Designing a nanobody against a Clostridium Bro-N domain-containing protein

The target is a Bro-N domain-containing protein from Clostridium, possibly one domain of it.

Target sequence: MNNLQIFKNHEFGEIRTIQNENVIWFIGKDVAKCLGYKDTDQSLRNHVDSEDKLTRKIDGAGQSRKMTIINESGLYSLG

Starting nanobody, numbered sequentially along the chain: DVQLVESGGGLVQPGGSLRLSCAASESYFRNRMAAWYRQGPGEQRELVAVITSKGIPWYADSVKGRFTISRDNAKNMVYLLMSNLRPEDTAVYYCNRINAEPWGQGTQVTVSS

In silico complex, binder last:
């Protein structure tokens, strides 16, 4: 079961997290946006290794969409 | 072997404050994110606050503005300053890295009038 949770920093913004089978992942677009990347999809392709990201269907605001999620190593790779 | 020792919990009245401490093996948090989790009665353990290796904190909405996570990298310590405590903050609090094992014993925080 996937639980979406929002984490906030007043200076850098918000990052959504999702817990999947007791593993916490970060929404990649949120991390990239907080780090100042303009093209967030490109940043994830260029900087995050395939083993550090997954595509998952995320429910929100009555709609589902596929989003890239990243682990701690993937977050480190963007920074 | 890794040991995590949480301390600083206790019984406090609503509106009160506590400062939790987390001591770990010397290198456990080196260049890693650190986090505080909590687990209330009959609940799953939930992530409450995260701090990056460079000291940038992130908070769950339920505790933003009331809790402050910090770290001392030289001492390999992580802290959680809790203020304006509410009964719903009652839980066993644990520190760790993200997605890591093992777990410490935790420290009980009870907020009751």
């Amino acid at each position: 079961m996937n639980n979406l949770q929002i984490f906030k920093n007043h200076e850098f913004g918000e990052i959504r997290t999702i817990q999947n089978e007791n593993v916490i992942w970060f929404i990649g677009k949120d991390v990239a946006k907080c780090l100042g990347y303009k093209d967030t999809d490109q940043s994830l392709r260029n900087h995050v290794d395939s083993e550090d990201k997954l595509t998952r269907k995320i429910d929100g605001a009555g709609q589902s969409r596929k989003m890239t999620i990243i682990n701690e190593s993937g977050l480190y790779s963007l920074g | 072997d890794v040991q995590l020792v949480e301390s600083g919990g206790g019984l406090v009245q609503p509106g009160g404050s506590l400062r939790l401490s987390c001591a770990a093996s010397e290198s456990y948090f080196r260049n890693r994110m650190a986090a505080w989790y909590r687990q209330g009665p009959g609940e799953q353990r939930e992530l409450v606050a995260v701090i990056t290796s460079k000291g940038i904190p992130w908070y769950a909405d339920s505790v933003k503005g009331r809790f402050t996570i910090s770290r001392d990298n030289a001492k390999n310590m992580v802290y959680l300053l809790m203020s304006n405590l509410r009964p719903e903050d009652t839980a066993v609090y644990y520190c760790n890295r993200i997605n890591a094992e093992p777990w410490g014993q935790g420290t009980q925080v009870t907020v009751s009038s």

All structures and binding effects here are computed predictions, not measurements.

Step 1. The edit W58F is predicted to fall far short of the template, the best design so far and here the starting nanobody. The binder's W58, in CDR2, lies against target F7, K8, N9, F12, E14, I15 and C34. With phenylalanine, no reliable complex emerges. The smaller ring may cover too little of this broad patch in the present background, and W58 stays.

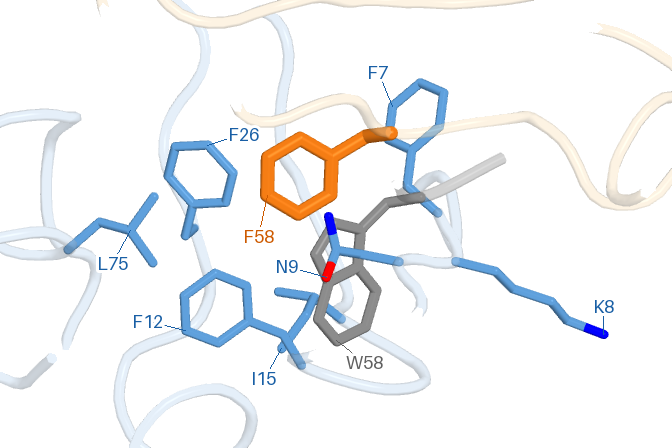
W58F near target F7, K8, N9, F12 and I15, with the old side chain gray, the new one orange and target residues blue. Only one of the repeated predictions is pictured each time, with dashes for its possible hydrogen bonds; only those that persist from model to model count as bonds in the text.

Step 2. With M33W, the complex is likely tighter than with the template. In CDR1, M33 touches target F26 and E72 and makes a backbone hydrogen bond to E72. Tryptophan trades the E72 contacts for a nonpolar cluster of target I15, F26, V31 and L75, which its large ring probably fills better. Binder N31 and R32 also reach target Y76, and binder S53 hydrogen-bonds to the backbone of target G79. M33W joins the template.

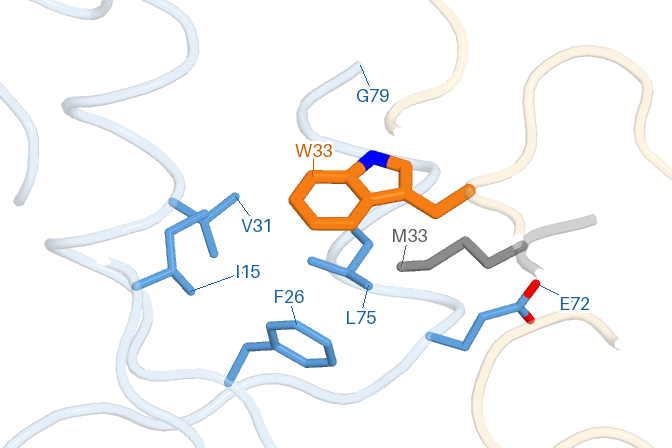
M33W among target I15, F26, V31, E72, L75 and G79.

Step 3. Together, W33N, P57L, Y59A and N99K amount to a large predicted setback, with no dependable binding mode. Asparagine puts a small polar group where W33 meets the nonpolar cluster. The other edits alter binder residues that hydrogen-bond to the target: P57 to N9, Y59 to K8 and N99 to I24. Any of the four could be responsible, and none is kept.

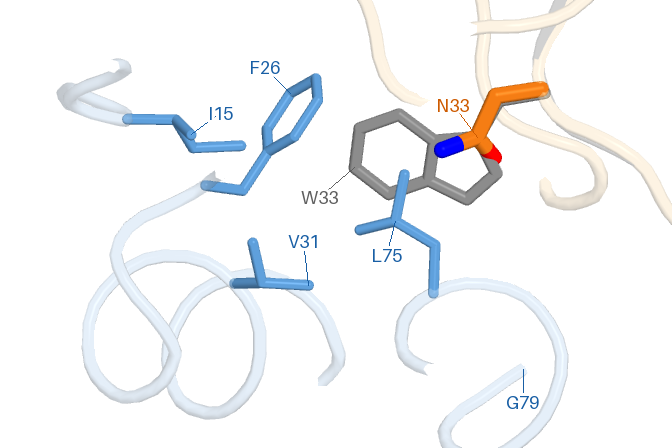
W33N laid onto the template's pose, near target I15, F26, V31 and L75.

Step 4. If I56L and N99R are present, the binder's hold is expected to loosen sharply. The binder's I56, in CDR2, rests on target F12. Its N99, in CDR3, fits against target V23 and I24 and hydrogen-bonds to the I24 backbone. The variant cannot be placed with confidence. A long, charged arginine may suit that strand poorly, although the change in branching at position 56 could also matter. The template stands.

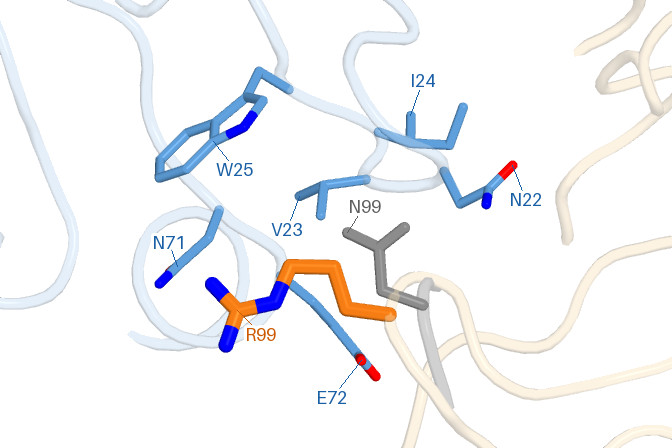
N99R beside target N22, V23, I24 and E72.

Step 5. The edit R97D is predicted to underperform the template by a wide margin. In CDR3, R97 forms a salt bridge with target E72, whereas aspartate hydrogen-bonds to target Y76. Binder R32 loses its own bridge to E72, and binder W33 shifts from target F26 toward Y76. New contacts between binder N99 and E72 do not compensate. Placing a negative charge near the target's glutamate is a plausible cause, and R97 stays.

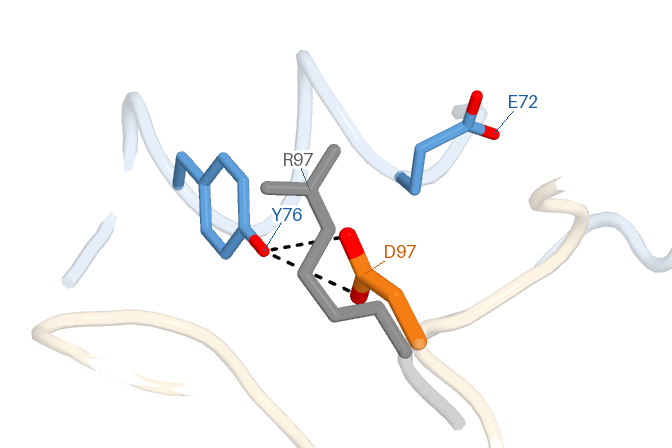
R97D with target E72 and Y76.

Step 6. With W58T and R97N, the complex is likely much looser, and its geometry is uncertain. Threonine is far too small to span the surface that W58 covers, including target F7, I15 and C34. Asparagine cannot reproduce the salt bridge from R97 to target E72. The two losses cannot be weighed separately, and both edits are dropped.

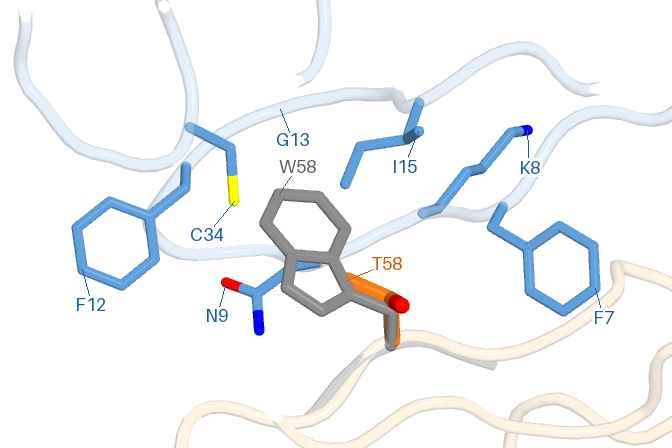
W58T facing target F7, K8, N9, F12, I15 and C34.

Step 7. The set R32E, I56E, P57V and N99T brings a severe predicted setback and no credible complex. R32E replaces a salt bridge to target E72 with a like charge, and I56E puts a carboxylate where a nonpolar side chain meets target F12. P57V and N99T may disturb the hydrogen bonds to target N9 and I24. With so many possible causes, none can be singled out. The template is unchanged.

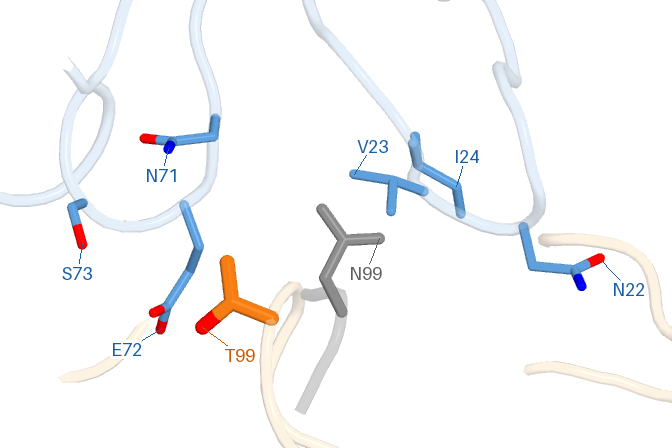
N99T laid onto the template's pose, near target V23, I24 and E72.

Step 8. Given I56P alone, the binder's hold is expected to weaken greatly. The only contact of I56 is with target F12, yet the variant has no trustworthy placement. Proline restricts the backbone and removes its amide hydrogen, and here it directly precedes the binder's P57. It may therefore distort the CDR2 segment that runs along target K8 and N9. I56 stays.

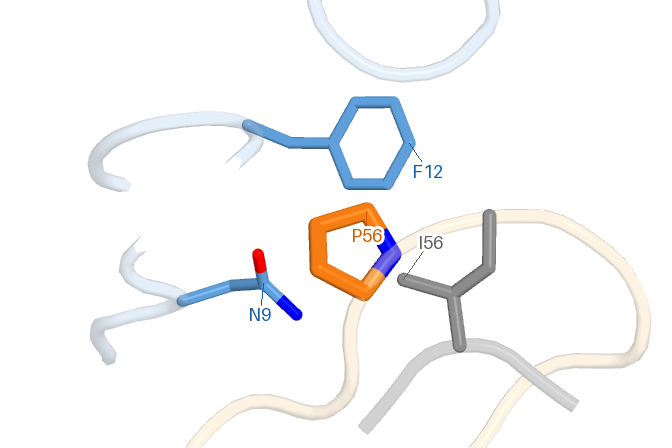
I56P laid onto the template's pose, beside target N9 and F12.

Step 9. The pair R32L and T52S is predicted to outperform the template. In CDR1, R32 lies against target E72 and Y76 and forms a salt bridge with E72, while leucine only grazes them. Position 52, in CDR2, has no consistent target contact before or after. Binder W33 exchanges target F26 for L35, and binder W58 gives up target F12 while gaining a hydrogen bond to the backbone of target G13. Binder N31 loses its packing against target Y76. The aromatic residues may be better seated, but the contacts do not clearly explain the gain. Both edits enter the template.

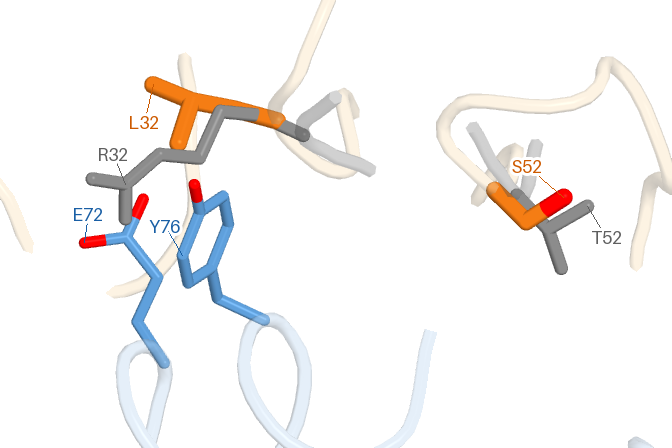
R32L and T52S, with target E72 and Y76.

Step 10. With the reversal L32R, the complex is likely about as tight as with the template. Arginine restores the salt bridge to target E72 and the packing against Y76, while binder N31 gains target Y76 and binder I98 gains target L75. The bridge seems to offer little net benefit, perhaps because pairing charges costs them their hydration. The result also suggests that T52S contributed to the previous gain. L32 stays.

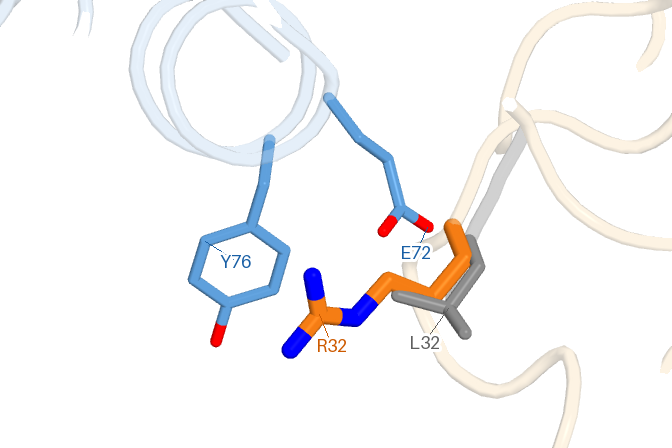
L32R with target E72 and Y76.

Step 11. The combination L32H, W33H, W58Y and N99L is a major predicted setback, leaving no well-defined complex. L32 makes little contact to lose, but histidine at 33 is smaller and more polar than the tryptophan lying against target I15, V31, L35 and L75. Tyrosine reshapes the ring at 58, and leucine at 99 has no side-chain group to bond to the backbone of target I24. The blame cannot be divided, and all four are discarded.

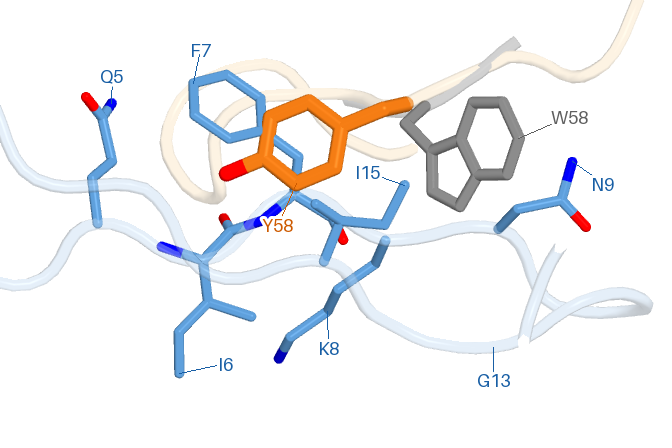
W58Y laid onto the template's pose, near target F7, K8, N9, G13 and I15.

Step 12. With N31Y and Y59W present, the binder's hold is expected to stay about the same. Either residue at CDR1 position 31 only brushes target Y76. In CDR2, W59 preserves the backbone hydrogen bond to target K8 and adds packing against K8, N9 and H10. In the framework, binder D61 gains a backbone bond to target I6, while binder K64 loses target K8. The added contacts bring no evident advantage, and neither edit is kept.

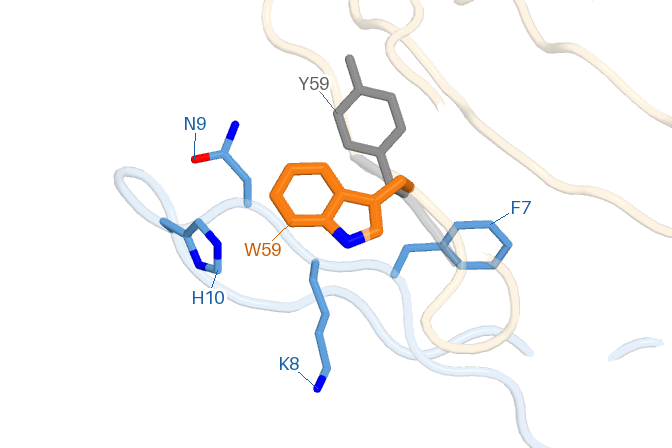
Y59W alongside target F7, K8, N9 and H10.

Step 13. The pair R97K and I98V is predicted to underperform the template. Lysine keeps the positive charge but makes no lasting target contact, so the packing and salt bridge of R97 with target E72 disappear. Valine still touches target F26 and E72, as I98 does, and binder L32 gains target Y76. The cost may come from the lost arginine contacts, the smaller nonpolar side chain at 98, or both. The template stands.

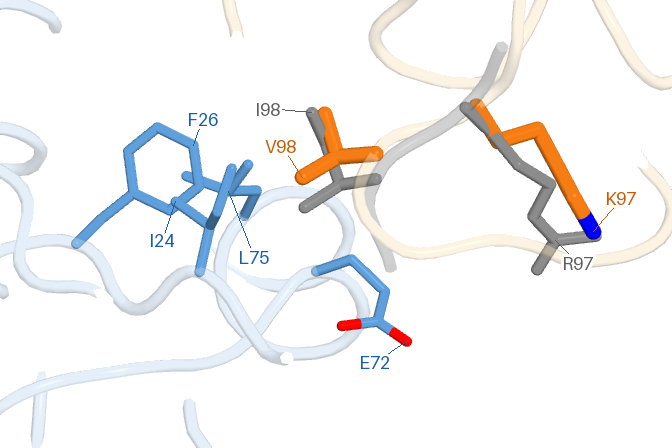
R97K and I98V near target I24, F26, E72 and L75.

Step 14. With Y59F and I98D, the complex is likely far looser, and no convincing arrangement is found. Y59 bonds to target K8 through its backbone, which phenylalanine should be able to do as well. I98D is the stronger suspect, because it sets a negative charge against the ring of target F26 and the carboxylate of target E72. That remains an inference, and both edits are dropped.

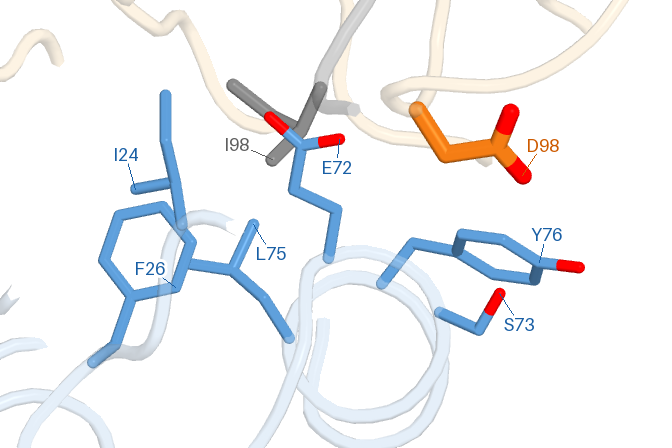
I98D among target I24, F26, E72, L75 and Y76.

Step 15. The set W33F, P57I, Y59D and I98Y is a large predicted setback, again without a reliable complex. Phenylalanine offers less surface to the target's nonpolar cluster, while tyrosine at 98 may crowd target F26 and E72. The edits at 57 and 59 could unsettle the backbone contacts with target N9 and K8. No single cause is isolated, and the template is retained.

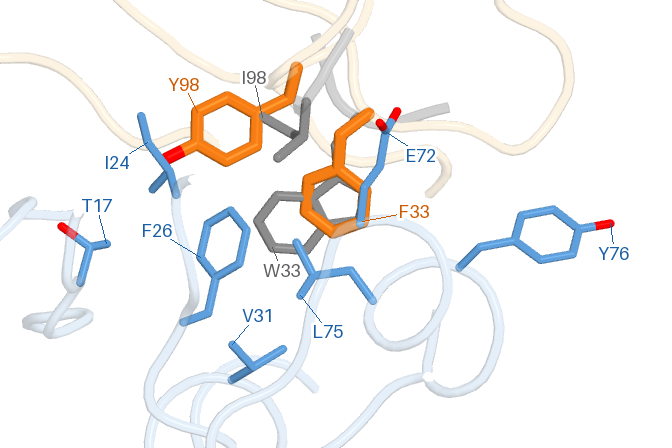
W33F and I98Y near target F26, V31, E72 and L75.

Step 16. Provided L32H, S53A, W58F and E101V are all present, the binder's hold is expected to tighten. Where L32 makes only slight contact, H32 hydrogen-bonds to target E72 and rests against Y76. In CDR2, a glancing contact from S53 becomes a backbone hydrogen bond from A53 to target G79. F58 loses the bond to target G13 but keeps F7, K8, N9, I15 and C34. Position 101, in CDR3, makes no regular contact either way. Binder N31 gains target Y76 and binder I98 gains target L75, while binder R97 loses its bridge to E72. No edit can take sole credit, but the contrast with step 1 suggests that tolerance of F58 depends on the surrounding sequence. All four enter the template.

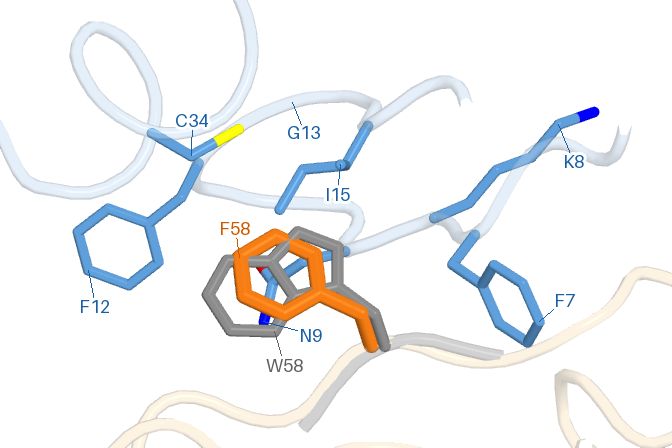
W58F against target F7, K8, N9, G13, I15 and C34.

Step 17. The edit R30Y is predicted to match the template. Arginine and tyrosine at this CDR1 position both make only marginal contact with target Y76. The position probably lies too near the edge of the interface for its chemistry to matter much, and R30 stays.

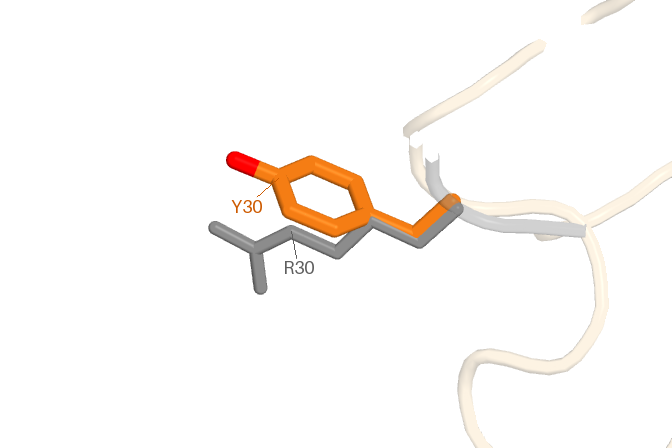
R30Y, with no target residue close enough to be drawn.

The best design is the template from step 16, carrying R32H, M33W, T52S, S53A, W58F and E101V. It is predicted to bind far better than the starting nanobody, with a confidently modelled interface.

Final sequence: DVQLVESGGGLVQPGGSLRLSCAASESYFRNHWAAWYRQGPGEQRELVAVISAKGIPFYADSVKGRFTISRDNAKNMVYLLMSNLRPEDTAVYYCNRINAVPWGQGTQVTVSS

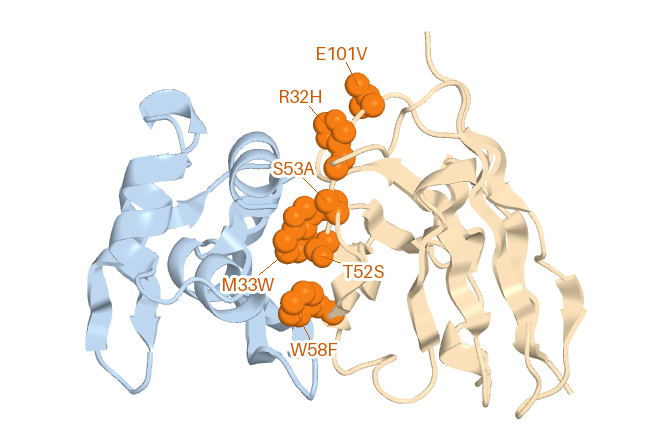
The final complex, with the target pale blue, the binder pale orange and the side chains that differ from the start as orange spheres.

The predictions favor a binder built around two aromatic side chains. Tryptophan at 33 covers target I15, V31, L35 and L75 and is the only gain traced to a single edit. Position 58 spans target F7, K8, N9, I15 and C34, with tryptophan or, in the final background, phenylalanine. Nonpolar I56 and I98 add packing against target F12 and F26, respectively.

Around these, the predictions favor keeping the backbone bonds from binder P57, Y59 and A53 to target N9, K8 and G79. Framework L47 and A60 cover target F7, and binder D61 pairs with target K8. Asparagine at 99 suits the backbone of target I24, although its replacements appear only alongside other edits. Near target E72 and Y76, position 32 accepts histidine, leucine or arginine, and arginine remains the preferred residue at 97 even though its salt bridge is absent from the final model.

The predictions argue against acidic residues facing target E72, proline at 56, and small or polar replacements at 33 and 58. Larger aromatic side chains at 30, 31 and 59 bring no predicted benefit in the variants tried.